# Fitting a Minibinder to an ArsR Family Regulator

A protein surface that mixes hydrophobic side chains with charged and polar groups poses a double problem: a binder must cover the nonpolar patches while finding partners for the polar groups it removes from water. Here that surface belonged to an ArsR family transcriptional regulator from Alphaproteobacteria, and the binder was a helical protein of 94 residues. All structures and changes in binding were predicted by computer, and none was measured in the laboratory.

Target sequence: MTADSAFLAHLKEDRRLVVLRLLKEAGGSANDSILEVGLQQLGHRRGLTREVVRTELEWLKERRLVTLEMFKDTVMVASITARGASVADGHEKVEGVKVPSIF

Starting binder: SSKLSKKELKKEIKELKKELKELKKEVKKLSKNYSSKKEGNKAELAIQKASSYVEDFSSLIEMAKKYGNKFAVHIKIAKKGIKELKEELKELSN

Folding the sequences together gives this model.
Amino acid sequence: MTADSAFLAHLKEDRRLVVLRLLKEAGGSANDSILEVGLQQLGHRRGLTREVVRTELEWLKERRLVTLEMFKDTVMVASITARGASVADGHEKVEGVKVPSIF
Amino acid sequence: SSKLSKKELKKEIKELKKELKELKKEVKKLSKNYSSKKEGNKAELAIQKASSYVEDFSSLIEMAKKYGNKFAVHIKIAKKGIKELKEELKELSN
Repeated sequence: MTADSAFLAHLKEDRRLVVLRLLKEAGGSANDSILEVGLQQLGHRRGLTREVVRTELEWLKERRLVTLEMFKDTVMVASITARGASVADGHEKVEGVKVPSIF
Repeated sequence: SSKLSKKELKKEIKELKKELKELKKEVKKLSKNYSSKKEGNKAELAIQKASSYVEDFSSLIEMAKKYGNKFAVHIKIAKKGIKELKEELKELSN
């Protein structure tokens, strides 16, 4: 694995954690554009598109960390699950999501 | 931390609505001036992002009018995102 590949894998893991934390801060749910903006504000800008955000949300859904619904057929809304909140707080580990920093 | 008075929330919604209306106009103008010749075009991607914000944040305005302060944090985030995207679109016009 190259240094660039390892960096990108780590970036994805961090991004997923940030999405879960953004959802918690937003009262449990947010649409994909809100999450995209939140990711950008926290420094996750490189290669970030709506498609990337939706791909990460589908990845999280598959692991039961969020639920997804479509509002008015076009607006994707993510809602954090209890498992997702546990992962965001560091109380549960899921491979592919960065472990929160100690403290 | 982002809880607003009823008056402050109405002001924030009005400002978001104004910003979104301006973004919508900019998207229409830029879409007429740019046609994509290649996938991944930087201008095309920015225009697509702006179109997504117009759609998603219009929905957010509707929800905020209905449910109030539950959406105050979302409005704050949306306004910041629109501001940054407007700067990006402005650079594409230069």

The binder faced the target with helices 2 and 3. A script made each set of changes to the best design so far, called the incumbent. Residues below belong to the binder unless marked as the target's.

Design 1 combined A50G, S52T, E55K and H74E. On helix 2, A50 had no steady contact, S52 lay against target R50, and E55 paired with that arginine and hydrogen-bonded to target T74. On helix 3, H74 hydrogen-bonded to the backbone of target A26 and S29. With these changes in place, the target was predicted to be engaged far worse than by the incumbent. No reliable binding pose emerged. Plausibly, K55 repelled the arginine, and E74 could not donate hydrogen bonds to backbone carbonyls.

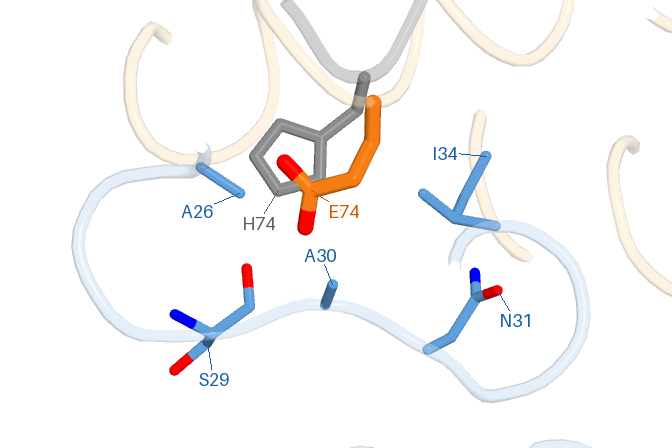
H74E is shown with the old side chain in gray, the new one in orange, and target A26, S29, A30, N31 and I34 in blue. Each close-up shows one of several predicted models, with close polar atoms joined by dashes; the description keeps to bonds found in a majority of the models.

Design 2 introduced S52N, F57M, E62L and K80Y. F57 had rested on target S33 and I34, E62 had formed a salt bridge with target K72, and K80 had touched target Q41. Predicted affinity, with the incumbent as reference, decreased sharply. The binder could not be placed confidently, perhaps for want of the aromatic ring or the salt bridge.

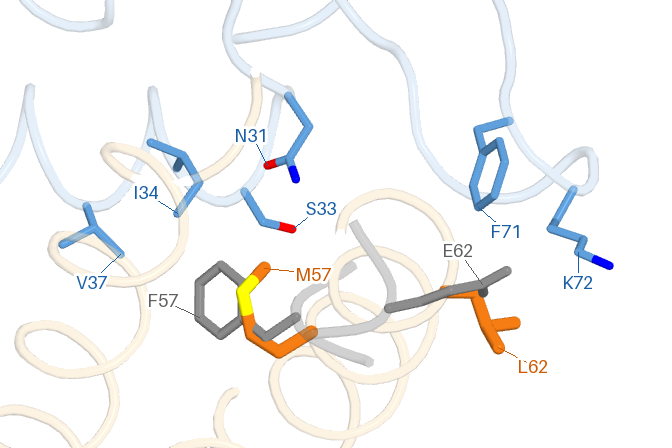
F57M and E62L are shown with target S33, I34, F71 and K72.

Design 3 carried E55H, E62D, V73K and K80N. The two glutamates had paired with target R50 and K72, while V73 had grazed target E25. Relative to the incumbent, computed affinity was greatly lowered. The new contacts were uncertain, but histidine and the shorter aspartate may have failed to reproduce the glutamates' interactions.

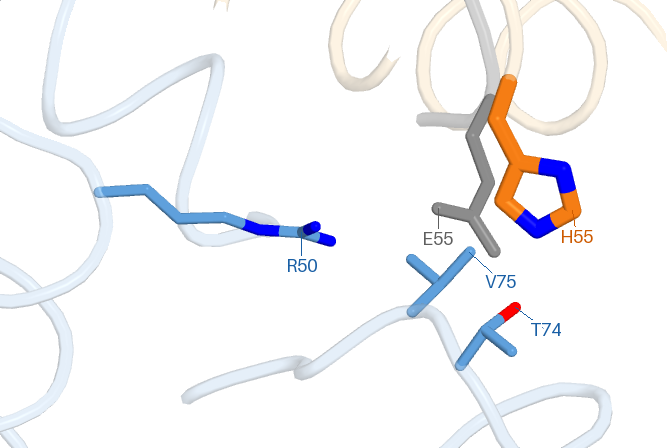
E55H is laid onto the earlier design's pose beside target R50, T74 and V75.

Design 4 comprised K49S, E55L and E84W. K49 had paired with target E36, E55 with target R50, and E84 with target R45. When introduced into this binder, the changes severely impaired predicted binding. No dependable pose remained, possibly because so much charge pairing was removed at once.

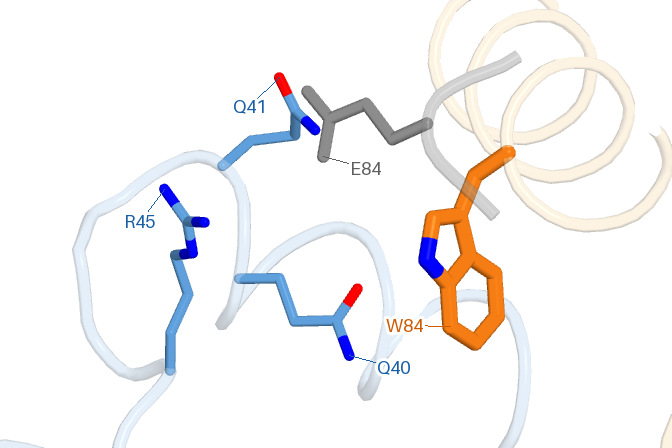
E84W is shown with target Q40, Q41 and R45.

Design 5 combined S52D, S59F, E62Q and K80L. S52 had touched target R50, S59 target F71 and V75, E62 target K72, and K80 target Q41. With these changes in place, the target was predicted to be engaged better, and this design became the incumbent. D52 gained a salt bridge to target R50, F59 and L80 kept their predecessors' partners, and Q62 only brushed target K72. Elsewhere, E55 lost its salt bridge, K49 its close packing against target E36, and D56 its hydrogen bond to the backbone of target S33. The new charge pair and fuller hydrophobic cover from F59 probably outweighed these losses, although neither was tested alone.

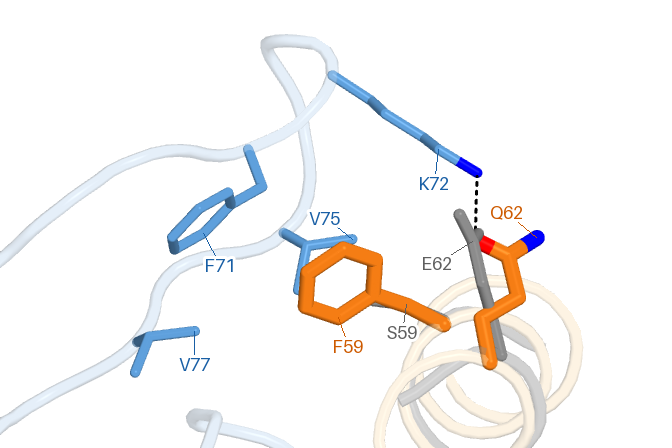
S59F and E62Q are shown with target F71, K72, V75 and V77.

Design 6 added S1L, Y53W, F57V and E84K to the new incumbent. S1 had no steady partner, Y53 lay on target S33 and V37, F57 on target S33 and I34, and E84 paired with target R45. Modelled affinity decreased greatly, and the pose became uncertain. Enlarging one aromatic residue while shrinking its neighbour may have spoiled the fit, and K84 would have faced a like charge.

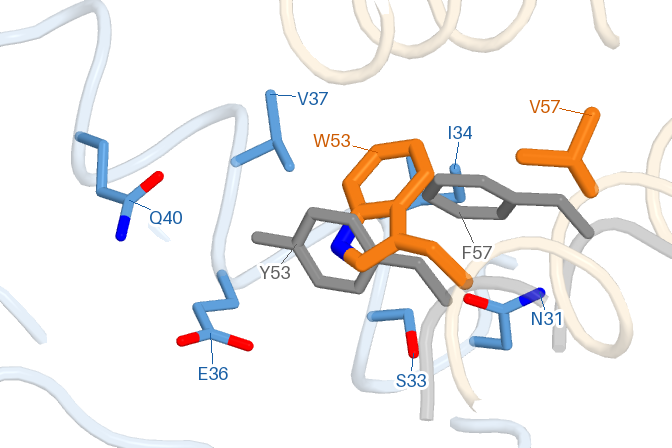
Y53W and F57V are shown with target S33, I34 and V37.

Design 7 carried E55M, F57Y and L80Y. E55 had hydrogen-bonded to target T74, while F57 and L80 had lain against target I34 and Q41, respectively. Relative to the incumbent, predicted affinity was much lowered, with no trustworthy pose. Methionine probably forfeited the hydrogen bond, and the tyrosines may have crowded their sites.

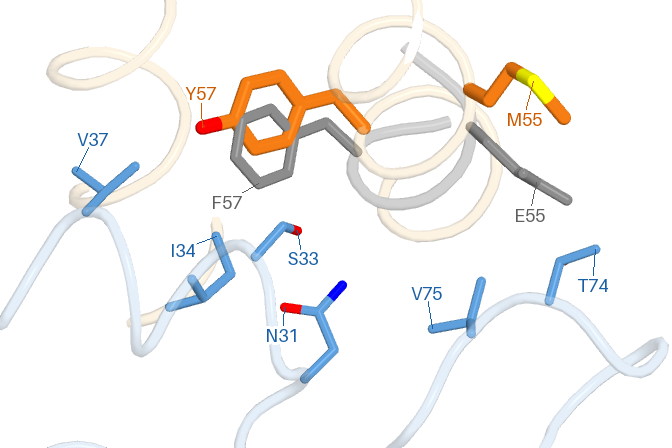
F57Y and E55M are shown with target S33, I34, T74 and V75.

Design 8 introduced D52A, E84K and E88L. D52 and E84 had paired with target R50 and R45, whereas E88 had no steady contact. In this binder, the changes greatly impaired computed binding. No pose was secure, and the loss of acidic partners for both arginines was a likely cause.

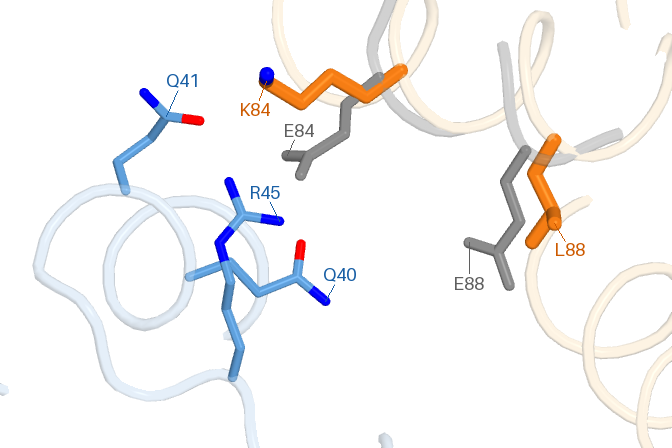
E84K and E88L are shown with target Q40, Q41 and R45.

Design 9 comprised Y53V, D56T and G81H. Y53 had covered target V37, which G81 just reached. D56 had hydrogen-bonded to target N31 and S33 and paired with target R50, despite the nearby negative charge of target D32. With these changes, predicted engagement was far worse, and the binder's position was unresolved. Threonine probably disrupted the polar network, while valine offered less cover and histidine demanded more room.

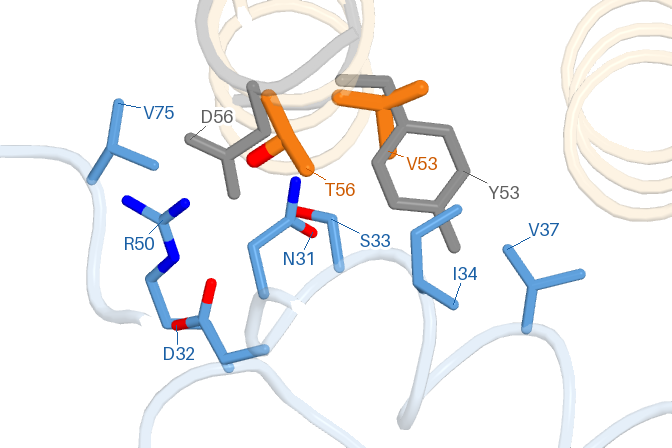
D56T and Y53V are laid onto the earlier design's pose beside target N31, D32, S33, V37 and R50.

Design 10 combined D52E, Y53R and E84R, at positions that had contacted target R50, V37 and R45, respectively. Expected affinity decreased steeply, leaving no credible pose. The new arginines may have set one charge against a hydrophobic patch and another against a like charge.

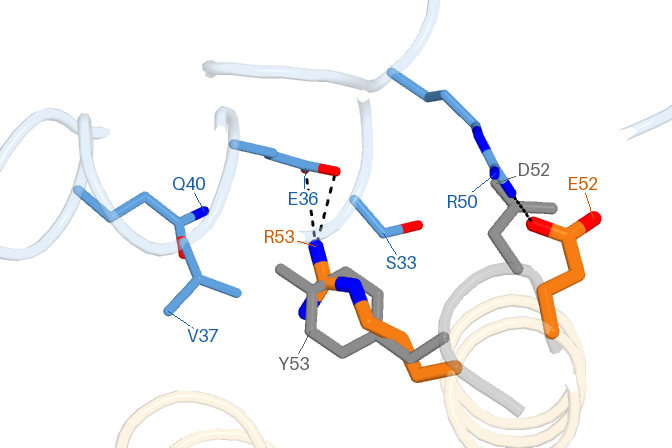
Y53R and D52E are shown with target S33, E36, V37 and R50.

Design 11 carried K49R, Y53K, F57T and Q62E. K49 had paired with target E36, the two rings had covered target S33, I34 and V37, and Q62 had skimmed target K72. Relative to the incumbent, modelled affinity was greatly lowered, and new contacts could not be assigned. Loss of both rings seemed the likeliest cause, since K49R preserved charge and Q62E restored a starting residue.

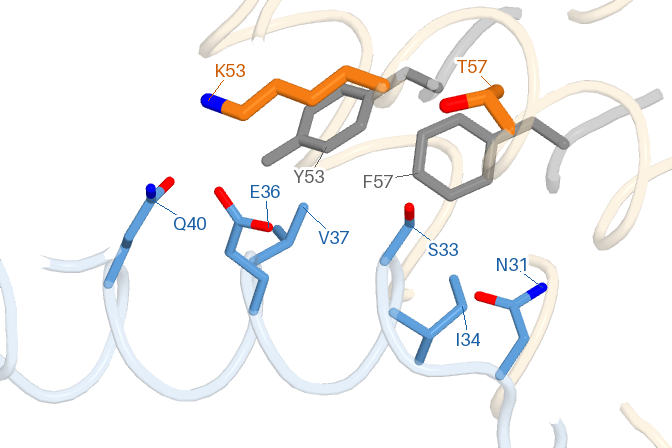
Y53K and F57T are laid onto the earlier design's pose beside target S33, I34 and V37.

Design 12 introduced K49E, D52N and F59Y. K49 and D52 had formed salt bridges with target E36 and R50, and F59 had rested on target F71 and V75. Together the changes severely impaired predicted binding, and no firm pose emerged. E49 may have repelled its former partner, while N52 lacked a charge and Y59 brought a hydroxyl to a nonpolar patch.

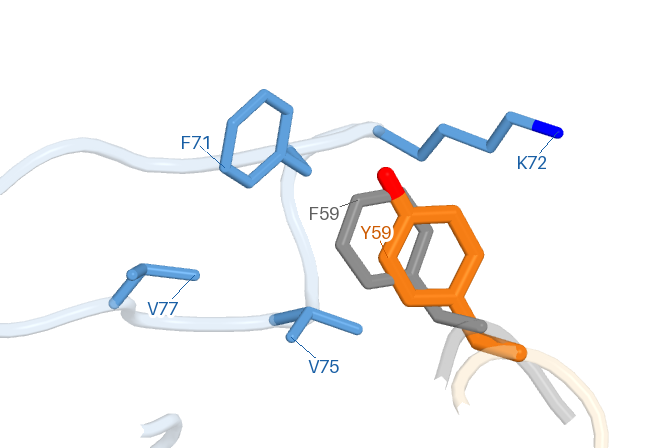
F59Y is shown with target F71, K72, V75 and V77.

Design 13 comprised K10R, D52S and Y53R. K10, on helix 1, had no steady contact, D52 had paired with target R50, and Y53 had covered target S33 and V37. With these in place, the target was predicted to be engaged far worse, in no reliable pose. Because serine had served at position 52 in the starting binder, suspicion fell mainly on the exchange of a ring for a charge at 53.

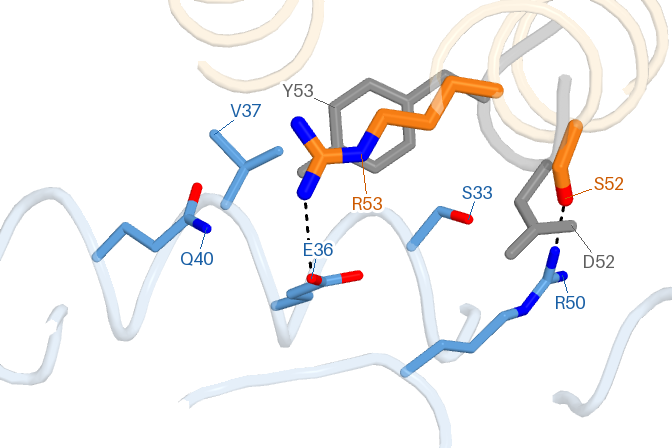
Y53R and D52S are shown with target S33, V37 and R50.

Design 14 combined Y53F, M63Q and H74Q. Y53 had lain on target S33 and V37, and M63 had no steady partner. H74 had touched target A26, A30 and I34 and hydrogen-bonded to the backbone of target A26 and S29. Predicted affinity increased, and this design became the incumbent. F53 and Q74 kept the same contacts and Q63 gained none, so contacts alone did not explain the gain. Phenylalanine may have been easier to bury, or glutamine may have met the backbone at a better angle.

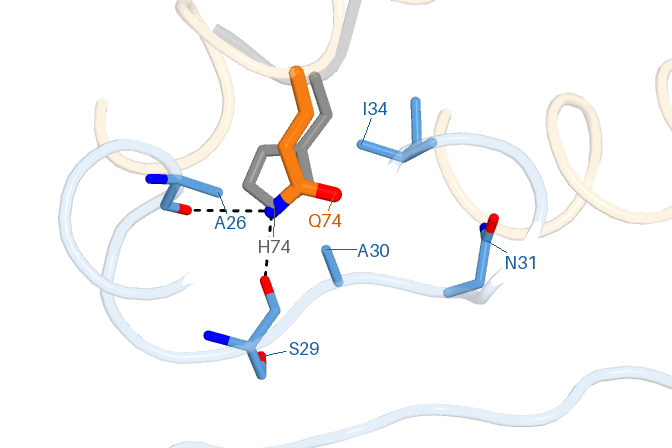
H74Q is shown with target A26, S29, A30 and I34.

Design 15 carried Y67K, L80K and E84N. Y67 had no steady contact, L80 had touched target Q41, and E84 had hydrogen-bonded to that glutamine and paired with target R45. Computed affinity was neither appreciably raised nor lowered, and the incumbent stayed. K80 still touched target Q41, whereas K67 and N84 had no lasting partners. The E84 salt bridge thus appeared dispensable here, suggesting that earlier losses involving this position arose from bulk, positive charge or the accompanying changes.

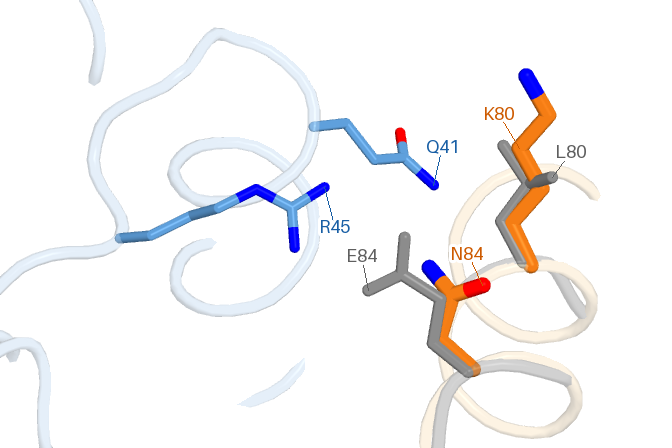
L80K and E84N are shown with target Q41 and R45.

Design 16 introduced E55H, F57A, L60M and G81E. E55 had contacted target T74 and V75, F57 had covered target S33 and I34, and L60 and G81 had lightly touched target I34 and V37, respectively. In this binder, the changes greatly impaired modelled binding and left the pose undetermined. Alanine probably opened a gap, and E81 may have pressed a charge against the target's valine.

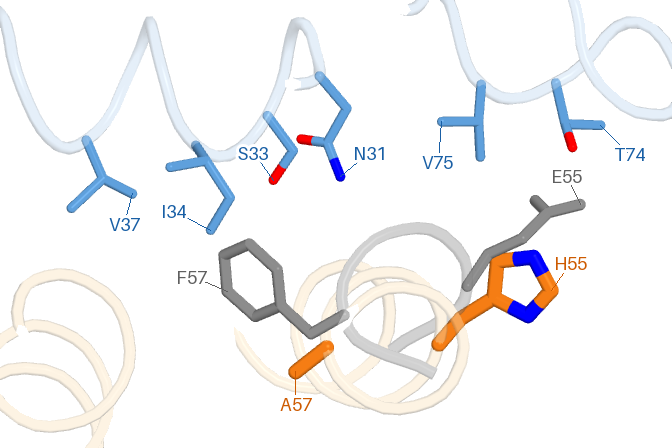
E55H and F57A are shown with target S33, I34, T74 and V75.

Design 17 comprised L23G, K49W, D52T and L80K. L23 had no steady target contact, K49 and D52 had paired with target E36 and R50, and L80 had touched target Q41. With these changes, predicted engagement was far worse, without a convincing pose. Lysine had been tolerated at 80, so the lost salt bridges or a helix 1 destabilized by glycine were likelier causes.

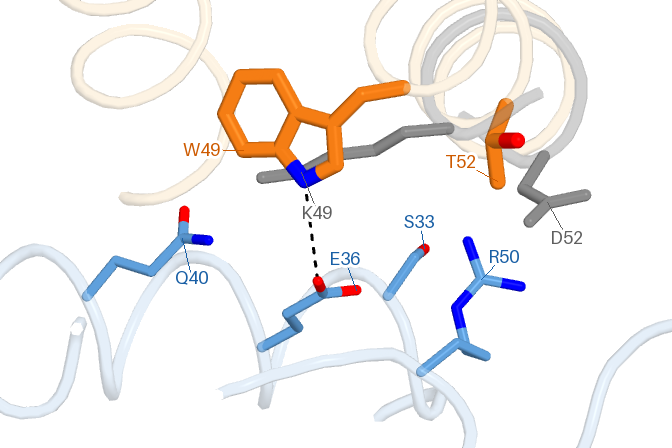
K49W and D52T are shown with target E36, Q40 and R50.

Design 14 was the best overall and was predicted to bind far better than the starting binder, with a confidently modelled interface. It carried S52D, S59F, E62Q and K80L from design 5, together with Y53F, M63Q and H74Q.

Final binder: SSKLSKKELKKEIKELKKELKELKKEVKKLSKNYSSKKEGNKAELAIQKASDFVEDFSFLIQQAKKYGNKFAVQIKIAKLGIKELKEELKELSN

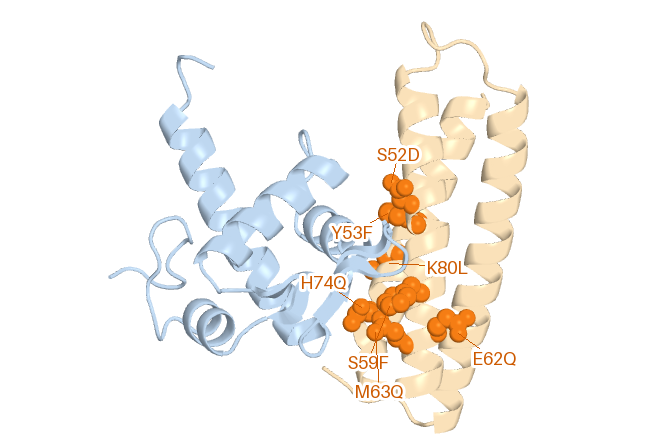
The final complex is shown with the target in pale blue, the binder in pale orange, and side chains that differ from the start as orange spheres.

The predictions favored a binder with aromatic side chains along helix 2: F53 and F57 over target S33, I34 and V37, and F59 against target F71 and V75. Around these they favored matched polar partners, with aspartates at 52 and 56 for target R50, lysine at 49 for target E36, and glutamate at 55 for target T74. On helix 3, they favored a hydrogen-bond donor such as glutamine at 74, while I77, never varied, covered target I34 and V37. Position 80 accepted leucine or lysine, and 84 glutamate or asparagine.

The predictions disfavored designs that put charged, small or oversized residues at 53, replaced F57, stripped the polar partners from helix 2, made 74 acidic, enlarged G81, or placed bulk or positive charge at 84. Because every design altered several positions, each of these preferences remained an inference from changes made together.